The target was an acylphosphatase from Burkholderiaceae.

Target sequence: MNVKRLTVYANPGSLRVVAVWKSLIEHRAQVCGWSAHVNNAGGRESLSVDLVDCPAERLAIISAALSAGPMTVLTSDAESTIRSS

Starting binder sequence: NPSERLRRLIVNLSSLSPRERRIFAGLLAVRIFLLLSGRRRRARRALRMLERRYSRRVRRIHRRVARRVRGASHVEIYIDPENPNILRFRYQ

Here is the predicted structure of the unmutated complex.
Amino acid sequence: MNVKRLTVYANPGSLRVVAVWKSLIEHRAQVCGWSAHVNNAGGRESLSVDLVDCPAERLAIISAALSAGPMTVLTSDAESTIRSS
Amino acid sequence: NPSERLRRLIVNLSSLSPRERRIFAGLLAVRIFLLLSGRRRRARRALRMLERRYSRRVRRIHRRVARRVRGASHVEIYIDPENPNILRFRYQ
């Protein structure tokens, strides 16, 4: 099982969480985890999703679609993290 | 508040199909994010529109979870790696 993490950051009020969710559904991404950080003393909000067996090409498409808006999108490979838990 | 430690909640999703469980967890994450960020009207609208596609079981679970995580600034939601019927929450 290969897990990749997609993290979205935005200023308060600008994180389009429904758009993130719709993009994951549209591209048939399988999610096994979500993490949200909000109300951080004037800091940016973030949403992370862990994607199971997501091909690199599909991840790039999702990231590009979400980066066209007011959000900053980062991706990372969490495969080694899964093995250590 | 001596209980400032990370809080935990477990939800059993065995009444949902595997596909429903994944979609529900994502929908739940969306609703929780909107509620915690203070966008209650948007959270209610998003849930209402999506609940019309799913059973009333989804609404009851969402309401319970939302009450438990109320006021948190950080929430983690994940499917138990050993039991895919279990959804785990960690929050503070």

All structures and binding outcomes described here were computed, and none was measured.

## Candidate 1: G26T, S37N, R39D

The substitutions G26T, S37N and R39D greatly weakened predicted affinity relative to the starting design, the first incumbent. Binder G26 had only grazed target W21 and W34, while S37 and R39 lay at the fringe, near target E45. The candidate yielded no reliable complex. Threonine may have crowded the space left by glycine, or aspartate may have repelled E45, but the effects could not be separated.

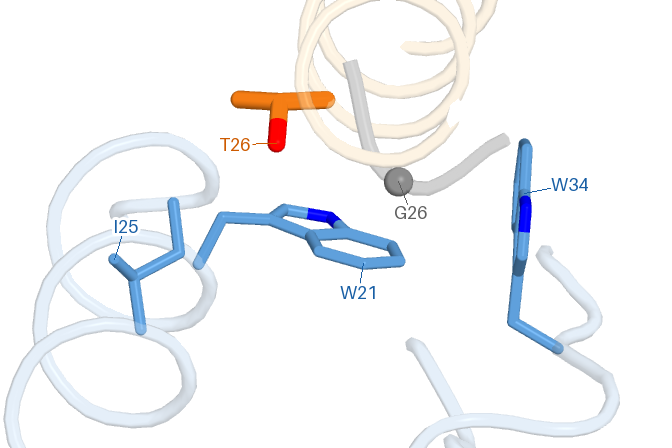
G26T beside target W21, I25 and W34, with the old side chain in gray, the new one in orange and target residues in blue. In every panel, a dashed line is a polar contact in that particular model; only those that persist from model to model count as bonds in the text.

## Candidate 2: V75A, E76P, I77V

Against the incumbent, V75A, E76P and I77V were predicted to make a much poorer binder. All lay in the binder's second strand, where V75 and I77 had formed backbone hydrogen bonds with target A36 and W34, respectively, and I77 had also packed against W34. No dependable binding mode emerged. Proline, which lacks an amide hydrogen, may have distorted this strand pairing, while the smaller side chains offered less nonpolar surface.

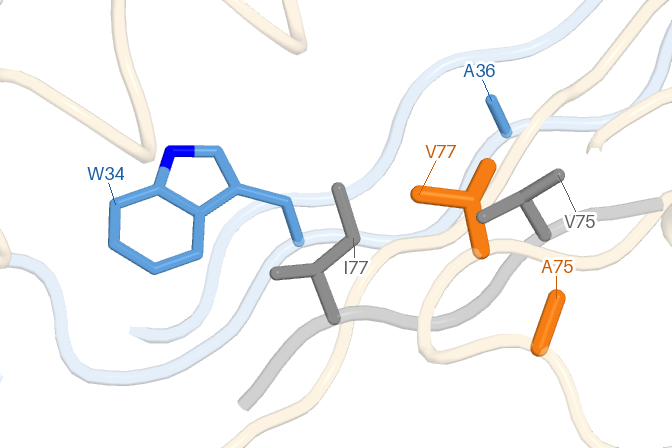
I77V and V75A, laid onto the earlier design's pose, with target W34 and A36.

## Candidate 3: F33M, L36V, V75A

The variant carrying F33M, L36V and V75A was predicted to bind far worse. In the binder's first helix, F33 had rested against target L15, V17, V38 and E45, and L36 against V38. The candidate could not be placed confidently on the target. Losing the ring and shortening two aliphatic side chains plausibly left this largely hydrophobic patch underfilled.

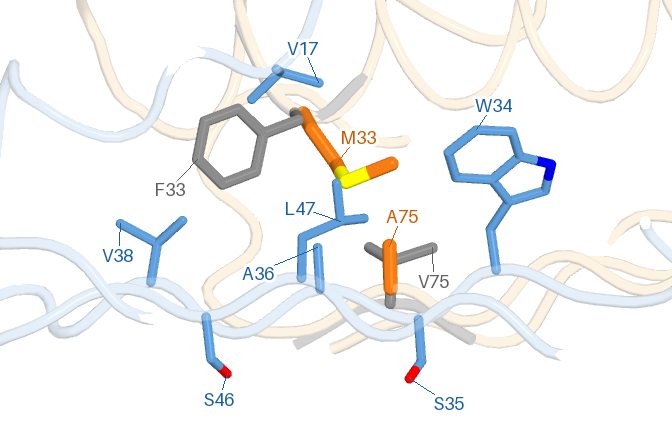
F33M and V75A with target V17, W34, S35, A36, V38, S46 and L47.

## Candidate 4: F33M, A72Q, V75A

With F33M, A72Q and V75A, the modelled grip on the target was much looser, and the binder's placement was again uncertain. Binder A72, in a loop, had scarcely reached target V38. Since L36 was intact here, suspicion fell on the recurring F33M and V75A, although neither was tested alone.

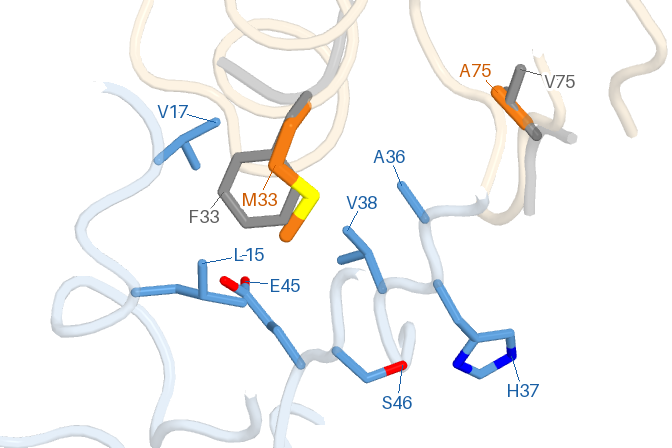
F33M and V75A with target L15, V17, A36, H37, V38, E45 and S46.

## Candidate 5: L34I

L34I weakened predicted affinity. Both leucine and isoleucine at this position in the binder's first helix packed against target V17, so the contacts did not explain the loss. Isoleucine branches closer to the backbone and may have fitted this helical site less comfortably.

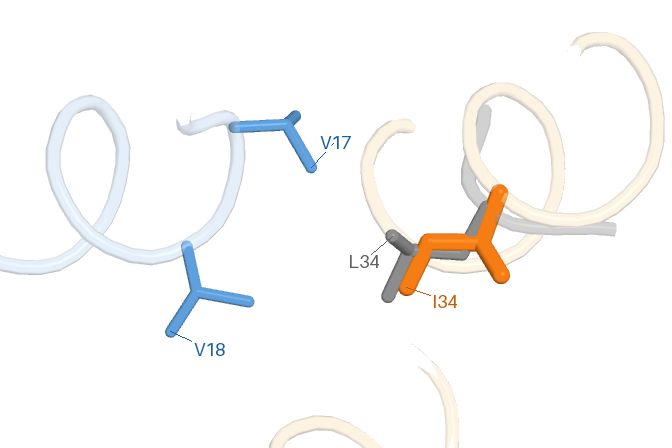
L34I with target V17 and V18.

## Candidate 6: F33K, V75T, I79V

Together, F33K, V75T and I79V were predicted to leave a far poorer binder, and no credible complex was obtained. Lysine brought a charge to the mostly nonpolar site of binder F33, threonine added a hydroxyl to the pairing strand, and valine shortened a side chain that had lain against target C32. Any of these could have contributed.

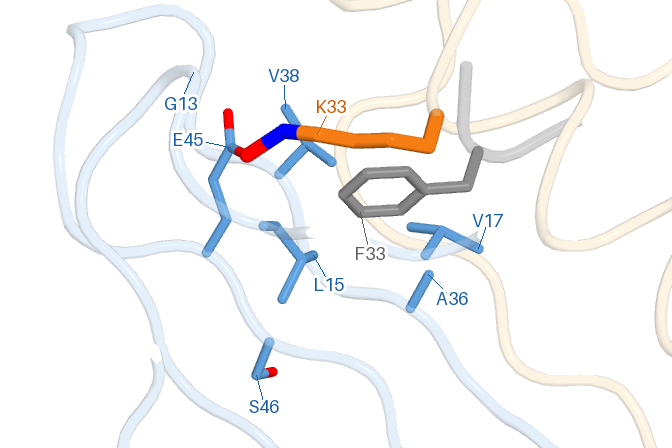
F33K with target G13, L15, V17, A36, V38, E45 and S46.

## Candidate 7: I79W

The I79W variant was predicted to bind better and became the incumbent. Like isoleucine, tryptophan in the binder's second strand packed against target C32 and kept the backbone hydrogen bond to it. The broad indole may have covered this site more fully, though no new partner for it appeared. The gain came despite the loss of a hydrogen bond from binder H74 to the backbone of target A36.

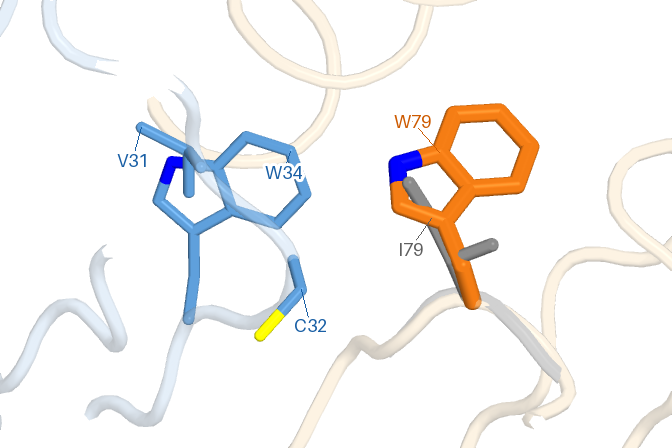
I79W with target V31, C32 and W34.

## Candidate 8: R39L

R39L loosened the predicted grip. In the incumbent, this binder loop arginine hydrogen-bonded to the backbone of target L15, whereas leucine merely rested against target G13. Elsewhere, binder H74 regained its bond, E76 formed a salt bridge with target R83, and P81 met target I82. That these did not compensate suggested a preference for a long hydrogen-bond donor at position 39.

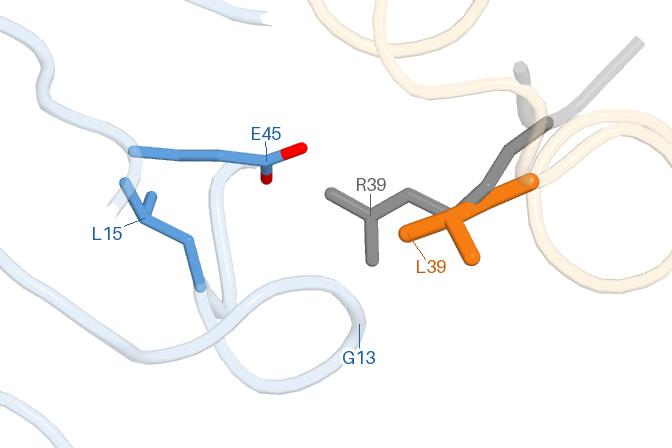
R39L with target G13, L15 and E45.

## Candidate 9: V75R

V75R alone sharply reduced predicted affinity and left no trustworthy binding mode. Binder V75 had bonded to target A36 through its backbone, which arginine could in principle also do, so the side chain evidently mattered. A compact, strand-favoring hydrophobic residue probably supported the pairing, consistent with the earlier losses involving alanine and threonine.

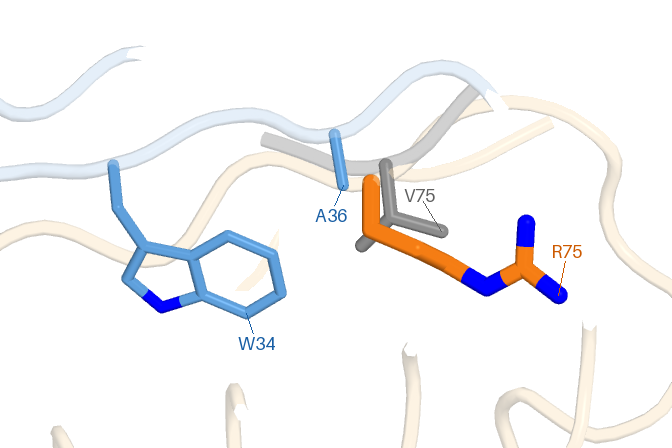
V75R with target W34 and A36.

## Candidate 10: A25G

Against the incumbent, A25G was predicted to give a poorer binder. The alanine methyl in the binder's first helix had packed against target W34, and glycine made no lasting contact. Glycine's flexibility may also have weakened the helix. A new salt bridge between binder E76 and target R83 did not offset the loss.

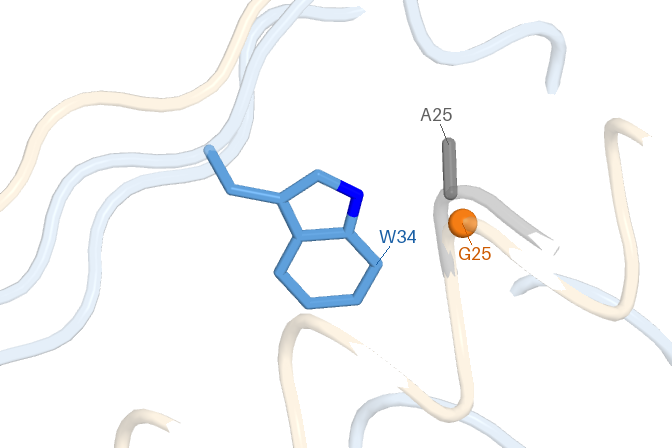
A25G with target W34.

## Candidate 11: L36I, Y78W, W79M

The variant with L36I, Y78W and W79M was predicted to bind about as well, and the incumbent was retained. Binder I36 still packed against target V38, and W78 against target R83, as their predecessors had. M79 kept the backbone bond to target C32 but lost the side-chain packing. Either the substitutions were individually mild or their effects cancelled.

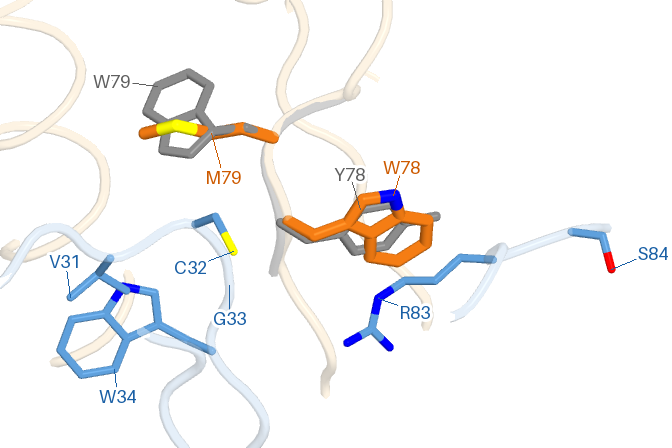
Y78W and W79M with target V31, C32, G33, W34, R83 and S84.

## Candidate 12: L36Y, E76Y, R90P

With L36Y, E76Y and R90P, the computed grip was far looser, and the complex was poorly defined. Binder L36 had packed against target V38, while E76 had only skirted target W34 and S35, and R90 target R83 and S84. Tyrosine may have been too large beside V38, or proline may have disrupted the binder's third strand.

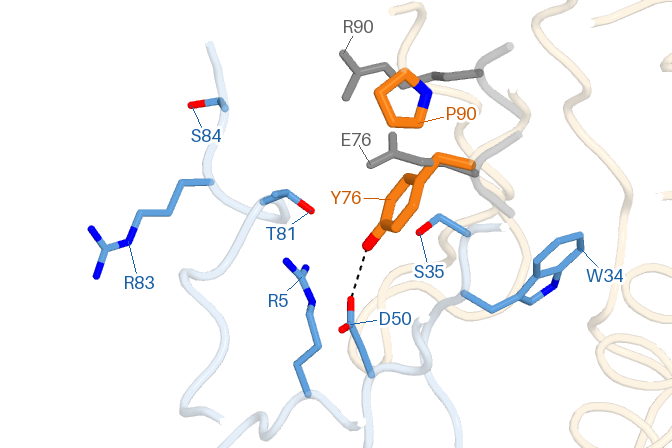
E76Y and R90P with target R5, W34, S35, D50, T81, R83 and S84.

## Candidate 13: A25L, R42E, V75D

A25L, R42E and V75D greatly weakened predicted affinity, with no convincing placement on the target. Binder R42, in the second helix, had made no persistent contact. Aspartate again put a charge at position 75 of the pairing strand, a plausible cause, although leucine at position 25 may also have crowded target W34.

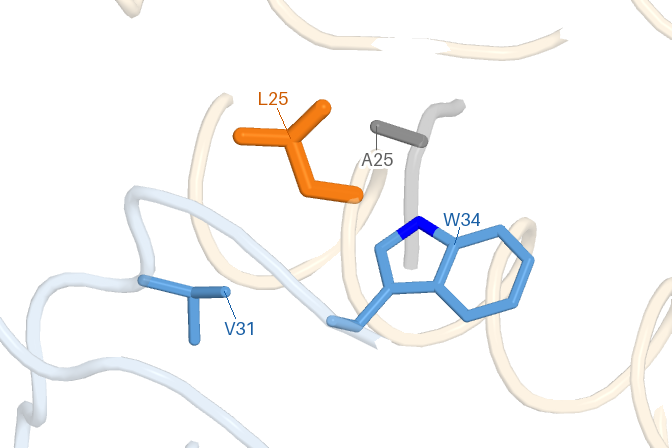
A25L with target V31 and W34.

## Candidate 14: S15G, A29V, L36I

S15G, A29V and L36I were predicted to make a better binder, and all were carried into the new incumbent. Binder position 15, in a loop, stayed clear of the target, while V29 and I36 preserved the packing against target W34 and V38, respectively. Binder W79 now also reached W34 and H74 regained its bond to target A36, although R39 lost its bond to target L15. Fuller enclosure of W34 may have helped, but no single substitution could be credited.

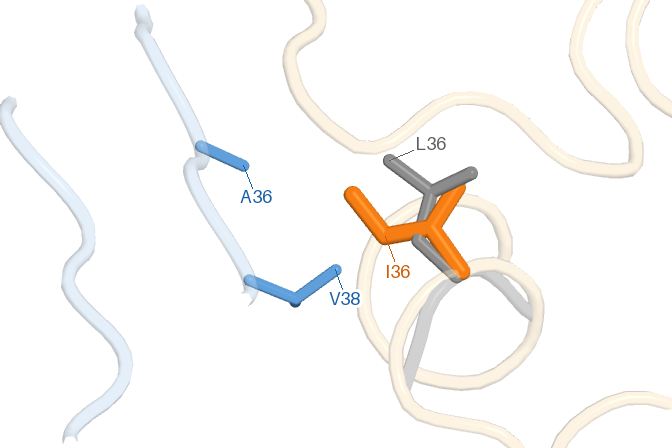
L36I with target A36 and V38.

## Candidate 15: L27E, F33W, I36L

The L27E, F33W and I36L variant was predicted to bind much worse. Binder L27 had packed against target W21, which glutamate hardly reached. W33 kept the phenylalanine's partners and added target A36, V38 and S46, and L36 still met V38. Binder Y78 gained packing against target R83, but W79 lost it against target W34. More contacts thus did not ensure a better prediction, perhaps because the larger ring displaced its neighbors or because a charge suited W21 poorly.

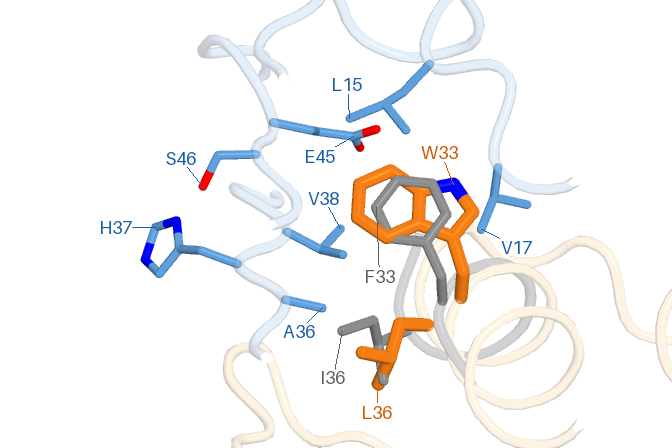
F33W and I36L with target L15, V17, A36, H37, V38, E45 and S46.

## Candidate 16: I23M, E76A, L87F

With I23M, E76A and L87F, the modelled grip was much looser. Binder positions 23 and 87 lost their marginal contacts with target W21 and W34, respectively, while A76 settled against target S35. Binder V29, I32 and W79 gained contacts with target L47, W34 and V31, respectively, but A25 left W34 and H74 lost its bond to target A36. The pattern suggested a shifted fit, without identifying its cause.

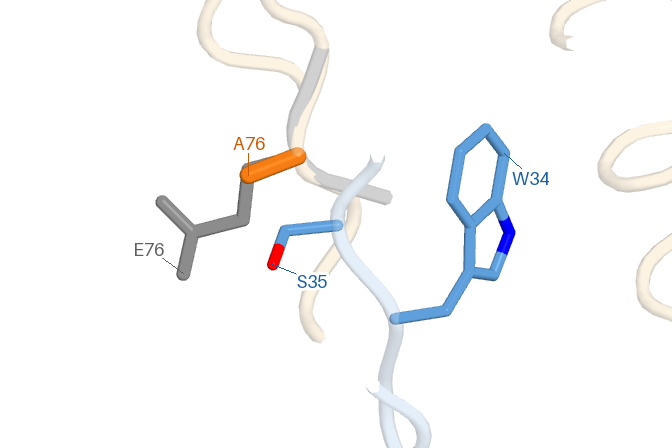
E76A with target W34 and S35.

## Candidate 17: V30M, L34Y, Y78W

V30M, L34Y and Y78W improved predicted affinity, and this candidate became the incumbent. Binder M30 kept the valine's contacts with target V17 and W21 and extended to V18, while Y34 remained against V17. Binder W78 packed against target R83, whereas the incumbent's tyrosine had only brushed target C32 and G33. Wider coverage of the nonpolar helix and an indole against arginine were both plausible benefits, though neither was isolated.

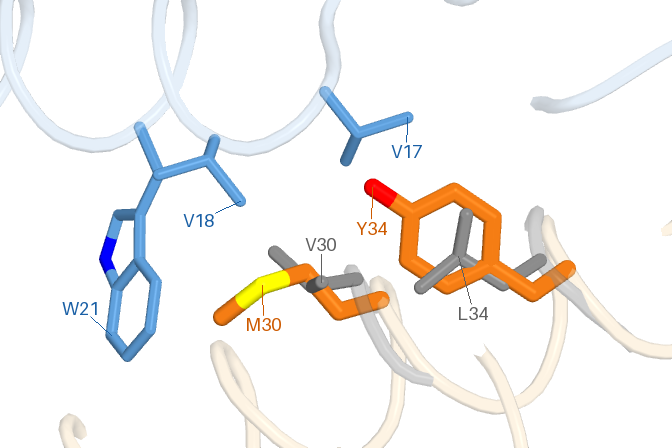
V30M and L34Y with target V17, V18 and W21.

## Candidate 18: M30I, Y34L, S73R

M30I, Y34L and S73R left predicted binding essentially unchanged and were not adopted. Binder I30 and L34 kept the same partners on the target helix, suggesting some tolerance among nonpolar side chains. Binder R73 preserved the backbone bond to target V38 and added packing against V38 and N40, without evident net benefit.

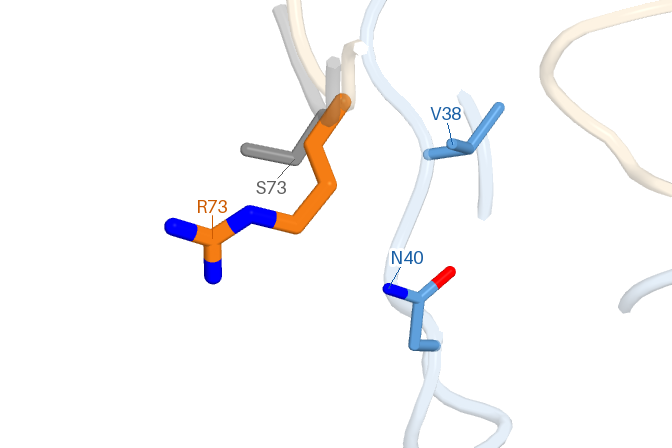
S73R with target V38 and N40.

## The resulting design

The best design was candidate 17, which had accumulated S15G, A29V, V30M, L34Y, L36I, Y78W and I79W. It was predicted to bind far better than the starting design, through a confidently modelled interface.

Final binder sequence: NPSERLRRLIVNLSGLSPRERRIFAGLLVMRIFYLISGRRRRARRALRMLERRYSRRVRRIHRRVARRVRGASHVEIWWDPENPNILRFRYQ

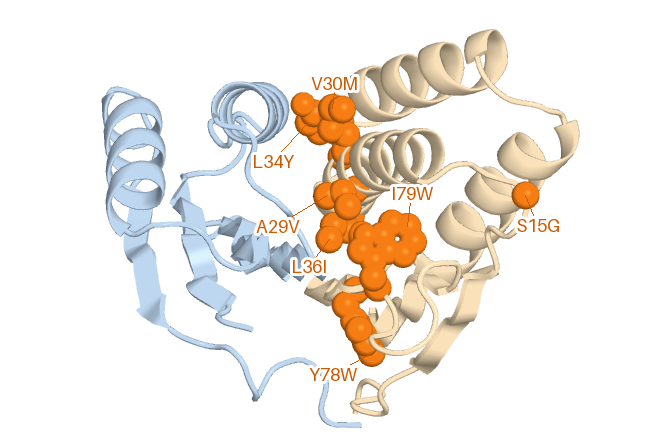
The whole final complex, with the target in pale blue, the binder in pale orange and side chains that differ from the start as orange spheres.

## What the predictions favored

The predictions favored a binder strand paired with the target's, using the backbones of binder S73, V75, I77 and W79 to bond with target V38, A36, W34 and C32, respectively. Valine was preferred at position 75, where every replacement accompanied a large loss, although only arginine was tested alone. Tryptophan outperformed isoleucine at position 79, and W78 lay against target R83.

Alongside this strand, the favored helix presented a nonpolar face. Binder A25 and V29 covered target W34, L27 met W21, and methionine or isoleucine at position 30 spanned V17, V18 and W21. Phenylalanine was retained at position 33, against target L15, V17 and E45. Tyrosine or leucine suited position 34, and isoleucine or leucine suited position 36, beside target V38. At the margins of the final model, binder R39 formed a salt bridge with target E45, while H74 bonded to the backbone of target A36, and R90 to those of I82 and S84.

Single substitutions argued against glycine at binder position 25, isoleucine at 34, leucine at 39 and arginine at 75. Less directly, combined substitutions argued against replacing F33, placing charges on the nonpolar face or introducing proline into the strands.